User: What is the target, and where does the binder sit on it?

Reply: It is a DUF7793 domain-containing protein from a Flavobacteriales bacterium, possibly just one domain of it. The binder, a nanobody, sits on a largely helical surface bordered by a strand and a loop. The structures here are computed, so every effect on binding is a prediction rather than a measurement.

User: These are the starting sequences, each numbered sequentially along its chain, with no antibody numbering scheme.

Target: MDRSILTMAARMMLTDDGRIIEVRFHEGRDLDVPGLMEVQKRRGELTRARCGMLSIFPPGTLSELAVMDVDFFGETNANEQLIALAIVTADDLGEAMSSLYYGYHPQAFPTRIFRDGPEARGWLLEMIARDGV

Nanobody: QVKLEESGGGLVQAGRSLRLSCAASEHDSSIIAEGWFRQAPGKERESVAVILLDDGSTSYADSVKGRFTISRDNAKKTLYLQMNSLKPEDTAVYYCAANLEDPGPQLSWGQGTQVTVSS

Structure prediction before any mutation:
Amino acid sequence: MDRSILTMAARMMLTDDGRIIEVRFHEGRDLDVPGLMEVQKRRGELTRARCGMLSIFPPGTLSELAVMDVDFFGETNANEQLIALAIVTADDLGEAMSSLYYGYHPQAFPTRIFRDGPEARGWLLEMIARDGV
Amino acid sequence: QVKLEESGGGLVQAGRSLRLSCAASEHDSSIIAEGWFRQAPGKERESVAVILLDDGSTSYADSVKGRFTISRDNAKKTLYLQMNSLKPEDTAVYYCAANLEDPGPQLSWGQGTQVTVSS
């Protein structure tokens, strides 16, 4: 079975032996509330196991401000599934907007922003190992 | 941690204007983004406007587009919100927030300033 899902905002897939949900956001597409909510709601279709999440944003990713007002993770019970969240940003814009968002909506699981995908994945695997999964 | 102090709130008649200020002081890291948020009685806090300090990009809530303008004086490290054509629906406590260039998401908040718009 194909372990990827194509959504309005991103391609989602299981990686690292089912331990990480990888979300690769589409280049050239602005983020909005419906797109981000779809990503979060479809998380359970890939796996029901506790896992890490790796969100990867391309350069120049923009979002509508309404995104700031929605706790997408809280509304989809992410604390019951996610061990940790790593966000990979390609530029200062993505880092600033991600930092604002996750500062405004702190989550019960560790959340960290990176510029380097391999570093982010390594950190996630460490968090998963500490959780005992 | 950065200290943020809002000022400029008050009671105004609908259709009038206010300008909020938020002074940032005493920080070891560069601020990378700032924003204005508001919370009306009995409602959730909502975003109003944000500015990214790297390139000056701004973004606004639909409810305030065309009426509110966020800006920053980098030399004074002061964030502004120019609020024109105020409506009773804009009544809220307004908070400024700043995000620093540190590992992990960390957001510093001001104490808030009350804006009350009478009909």

What does A33Y in the nanobody's CDR1 do?

Reply: A33Y is predicted to be very harmful. The binder's Ala33 only grazes the target's Ala96, and with tyrosine the complex can no longer be modelled with confidence. There is probably too little room beside the helix for so large a ring.

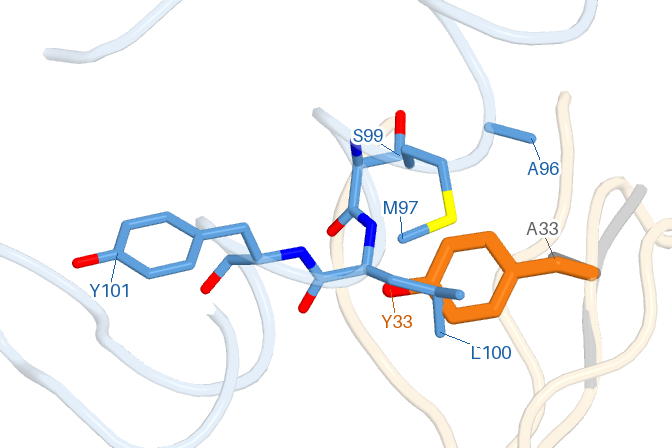
A33Y overlaid on the parent pose near target Ala96, Met97 and Leu100, with the old side chain gray, the new one orange and target residues blue. In every panel, a dashed line is a polar contact in that particular model; the discussion ignores those that don't recur across predictions.

User: How does L107V in CDR3 fare?

Reply: It is predicted to be strongly harmful. The binder's Leu107 rests against the target's Gly103 and Tyr104, whereas the valine variant has no reliable pose. Valine is shorter and branches next to the backbone, so it may fail to reach that surface.

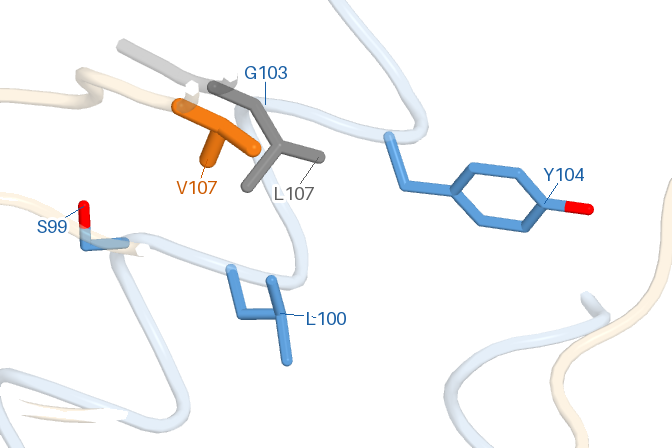
L107V with target Ser99, Leu100, Gly103 and Tyr104.

User: And L107W at the same position?

Reply: This too is predicted to be very harmful. Leucine's fit against target Gly103 and Tyr104 gives way to an uncertain placement of the nanobody. Glycine leaves the helix open to close packing, but a broad, rigid indole may be unable to settle there.

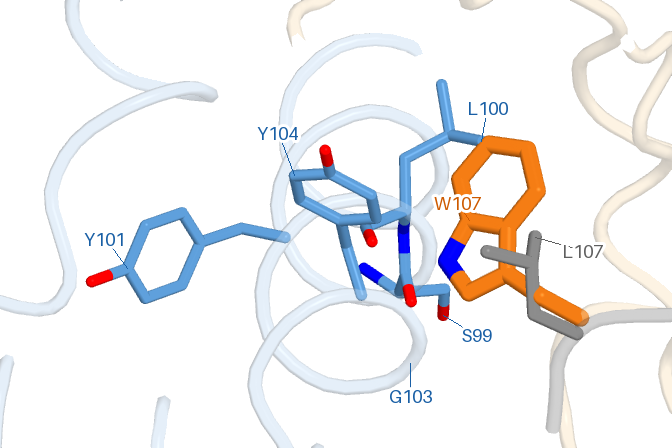
L107W overlaid on the parent pose near target Leu100, Gly103 and Tyr104.

User: What about P105Q, also in CDR3?

Reply: P105Q is predicted to be harmless, with no real gain, so it is not kept. The binder's Pro105 lies against target Ser99, Tyr102 and Thr111, while glutamine only brushes Tyr102 and Gly103. Binder Ile32 also loses its packing on target Ala96, as does binder Arg45 on target Tyr104. New contacts may compensate: binder Gln106 meets target Pro106, and binder Leu107 forms a backbone hydrogen bond with target Gly103.

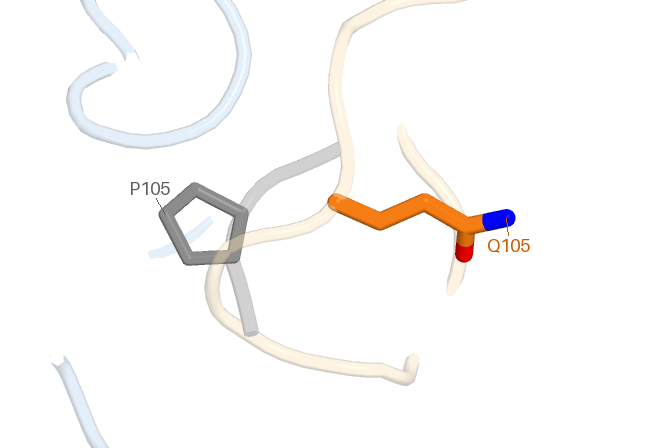
P105Q with the parent binder overlaid on the new pose, and no target residue near enough to draw.

User: What happens with L107F?

Reply: The mutation is predicted to be severely harmful. With phenylalanine replacing the leucine that touches target Gly103 and Tyr104, no dependable pose emerges. Both side chains are hydrophobic, which suggests that shape matters here as well.

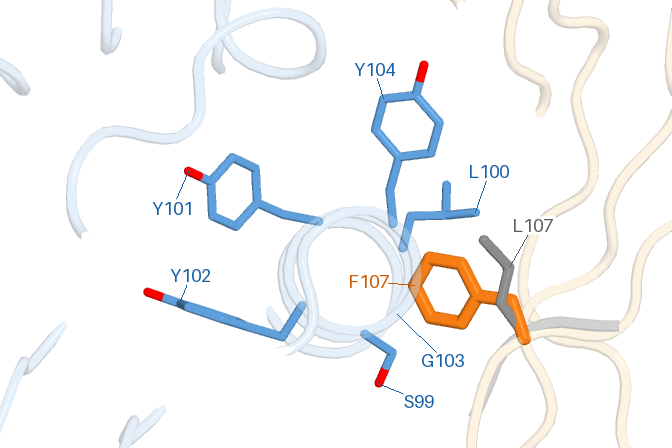
L107F overlaid on the parent pose near target Leu100, Gly103 and Tyr104.

User: What is the effect of S59I in CDR2?

Reply: It is predicted to be harmless but no improvement, and the parent sequence stays. The binder's Ser59 touches target Leu65, and isoleucine keeps that contact while reaching target Met97. However, binder Leu52 loses its own contact with Met97, so one hydrophobic contact seems simply to replace another.

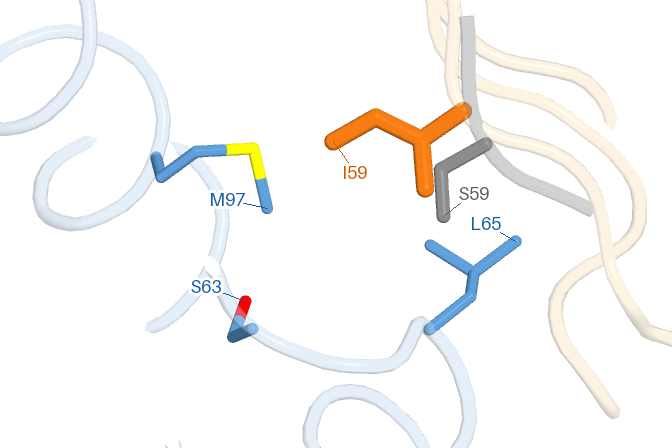
S59I with target Ser63, Leu65 and Met97.

User: How about L52W in that loop?

Reply: L52W is predicted to be highly harmful. The binder's Leu52 nestles against target Leu93 and Met97, but the tryptophan variant cannot be placed with confidence. The patch is nonpolar, so the likely difficulty is the bulk of the fused double ring.

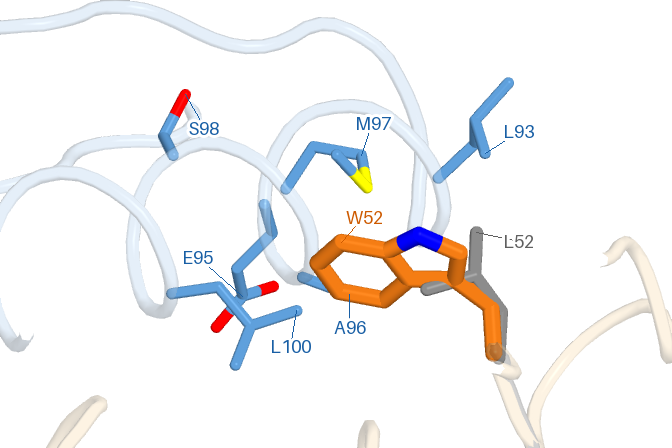
L52W overlaid on the parent pose near target Leu93, Ala96, Met97 and Leu100.

User: What does N99F in CDR3 do?

Reply: It is predicted to be harmful. The binder's Asn99 sits against the target's Ser99 and Leu100, and phenylalanine leaves the pose in doubt. A ring may crowd the helix here, and it cannot offer the hydrogen bonds that an amide can.

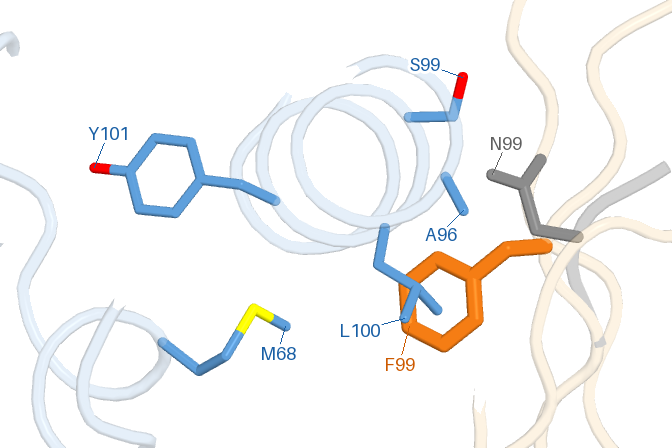
N99F overlaid on the parent pose near target Ala96, Ser99 and Leu100.

User: And L107I?

Reply: Isoleucine is predicted to be harmful, though less so than valine or the aromatic residues. Leucine's contacts with target Gly103 and Tyr104 again give way to an unreliable pose. Since the two side chains are isomers, the position of the branch is the probable cause.

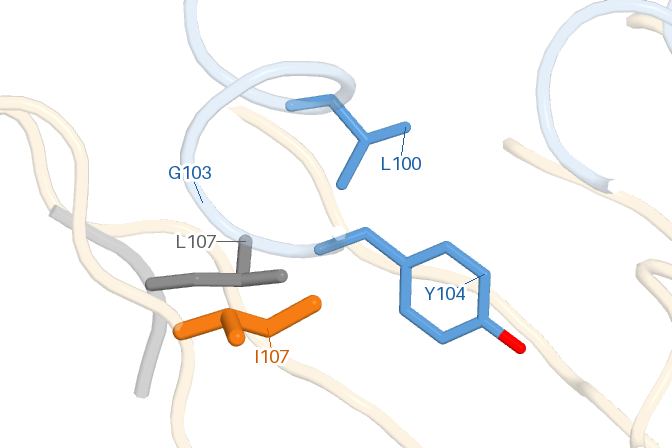
L107I with target Leu100, Gly103 and Tyr104.

User: How does E101R in CDR3 turn out?

Reply: E101R is predicted to be helpful. The binder's Glu101 has no consistent partner on the target, whereas arginine forms a salt bridge with target Glu95. A long, positive side chain plausibly suits this acidic spot better than another negative charge. The variant becomes the parent sequence.

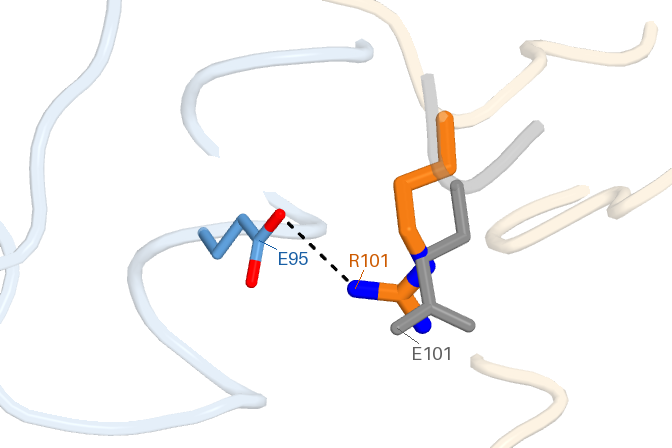
E101R with target Glu95.

User: What does L107I do with E101R in place?

Reply: It is predicted to be harmful here too. In this parent, binder Leu107 touches target Leu100, Gly103 and Tyr104; isoleucine keeps Leu100 and Gly103 but misses Tyr104. Binder Ser47 gains contact with target Met68, and the backbone of binder Leu100 hydrogen-bonds to target Ser99, but these apparently do not make up for losing the tyrosine.

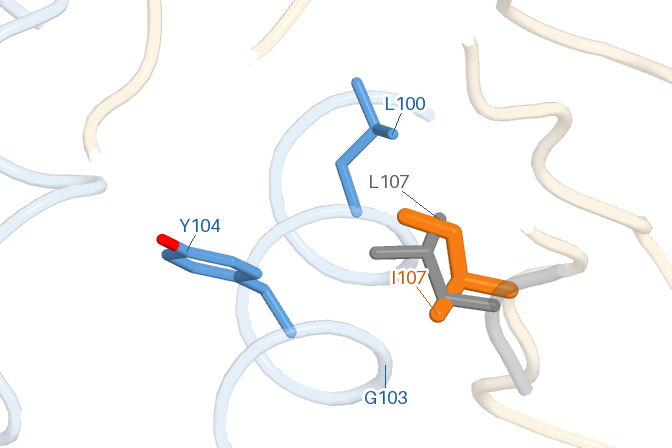
L107I in the E101R background, with target Leu100, Gly103 and Tyr104.

User: What about A33M?

Reply: Methionine is predicted to be very harmful. The binder's Ala33 lightly touches target Ala96 and Leu100, and the variant has no trustworthy pose. As both a flexible chain and a tyrosine ring fare badly, the slight contact probably marks a tight space suited to a small residue.

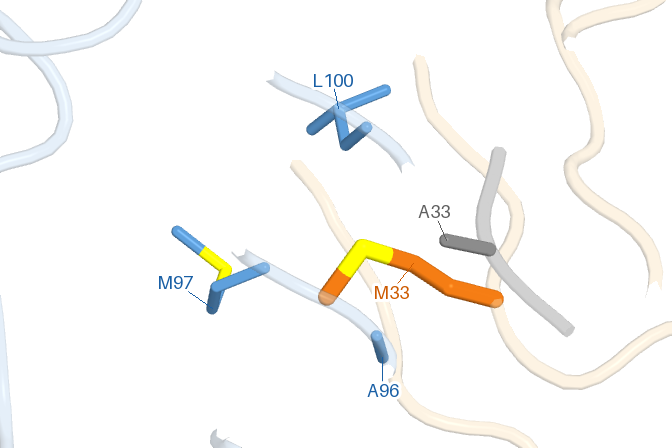
A33M with target Ala96, Met97 and Leu100.

User: How does P105G compare with the parent sequence?

Reply: It is predicted to be harmful. The binder's Pro105 lies on target Ser99 and Tyr102, while glycine just skims Gly103. As with glutamine, binder Gln106 gains target Pro106 and binder Leu107 gains a backbone hydrogen bond to target Gly103. The contacts therefore do not explain why glycine does worse, though having no side chain may leave the loop too flexible.

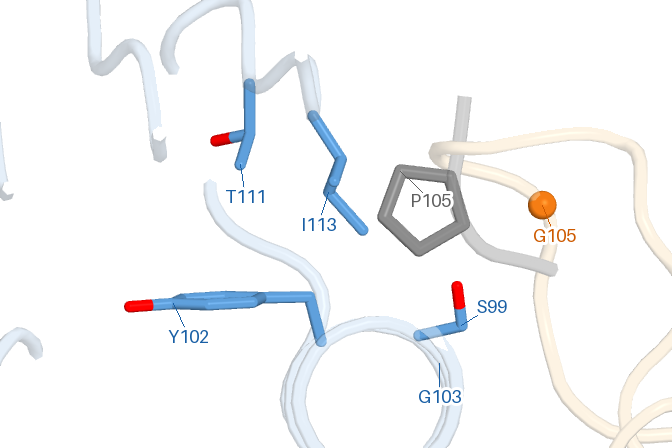
P105G with target Ser99, Tyr102, Gly103, Thr111 and Ile113.

User: And L107D?

Reply: Aspartate is predicted to be strongly harmful. The binder loses the leucine that covers target Leu100, Gly103 and Tyr104, and the pose becomes uncertain. A short, charged side chain would probably have to shed water against this largely nonpolar patch with little in return.

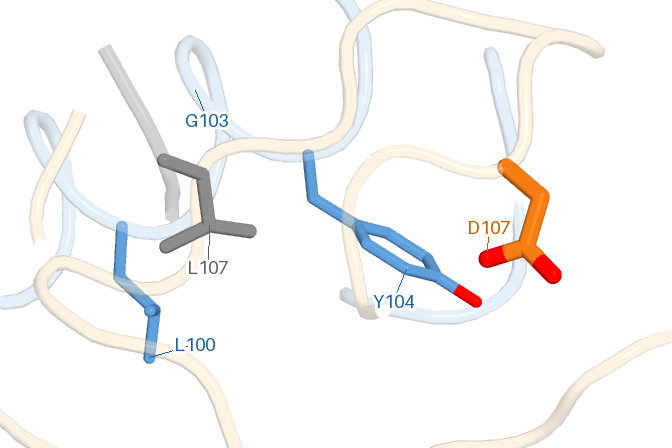
L107D overlaid on the parent pose near target Leu100, Gly103 and Tyr104.

User: What does P105F do?

Reply: P105F is predicted to be helpful. Phenylalanine keeps proline's contacts with target Ser99 and Tyr102 and extends to Thr111, Arg112 and Ile113 on the target's strand. Binder Asn99 also gains a hydrogen bond to the backbone of target Leu100. The ring appears to span helix and strand, covering surface that glutamine and glycine leave bare. It joins E101R in the parent sequence.

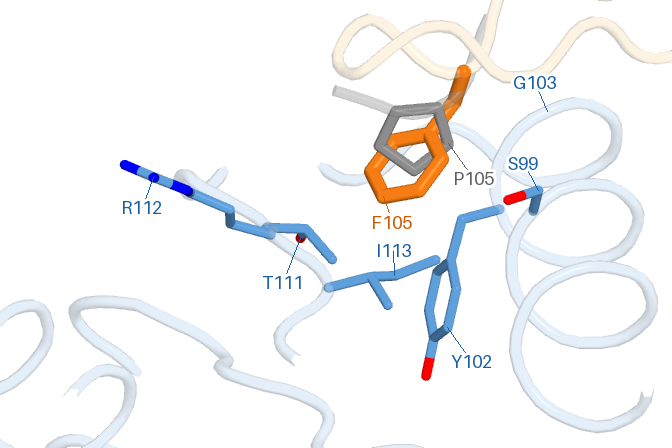
P105F with target Ser99, Tyr102, Thr111, Arg112 and Ile113.

User: What is the result of L52F?

Reply: This mutation is predicted to be helpful and is kept. Binder Leu52 touches target Leu93 and Met97, and phenylalanine adds Ala96 and Leu100. Some contacts fall away: binder Ala33 with target Leu100, binder Asp54 with target Asp92, and binder Ser59 with target Leu65. A single ring seems to fill this hydrophobic patch where tryptophan, tried in an earlier parent, may be too large.

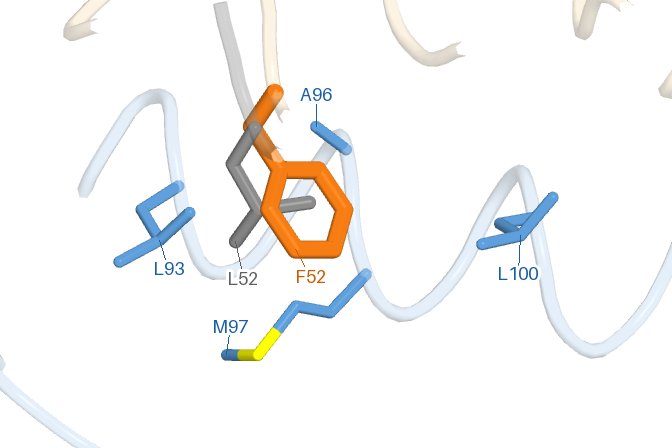
L52F with target Leu93, Ala96, Met97 and Leu100.

User: Which design is best overall?

Reply: The nanobody carrying L52F/E101R/P105F is predicted to be far better than the starting one, and its interface is modelled with confidence.

Final sequence: QVKLEESGGGLVQAGRSLRLSCAASEHDSSIIAEGWFRQAPGKERESVAVIFLDDGSTSYADSVKGRFTISRDNAKKTLYLQMNSLKPEDTAVYYCAANLRDPGFQLSWGQGTQVTVSS

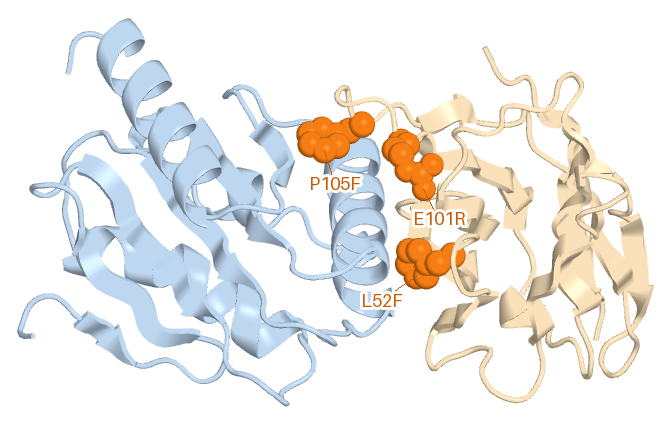
The whole final complex, with the target pale blue, the binder pale orange and the side chains of L52F/E101R/P105F as orange spheres.

User: What does this target want from a binder?

Reply: The predictions favor well-fitted hydrophobic side chains along the target helix that runs from Leu93 to Tyr104. At binder position 52 they favor phenylalanine against target Leu93, Ala96, Met97 and Leu100. At 105 they favor another phenylalanine, linking target Ser99 and Tyr102 to Thr111 and Ile113. At 107 they favor leucine on target Gly103 and Tyr104, ahead of every substitute tried.

Binder Ala33 is best left small, and binder Asn99 is preferred to phenylalanine, hydrogen-bonding to target Ser99 and the Leu100 backbone in the final model. Arginine is favored over glutamate at binder position 101, although its salt bridge to target Glu95 is not a steady feature of that model.

Untested binder residues complete the interface. Phe37 and Trp109 rest on target Tyr104, Val50 meets target Leu65 and Leu100, and Ser47 hydrogen-bonds to target Asp69 and the Leu65 backbone.

In the binder, the predictions argue against bulk at 33, tryptophan at 52, phenylalanine at 99, glycine at 105, and aromatic, beta-branched or acidic side chains at 107.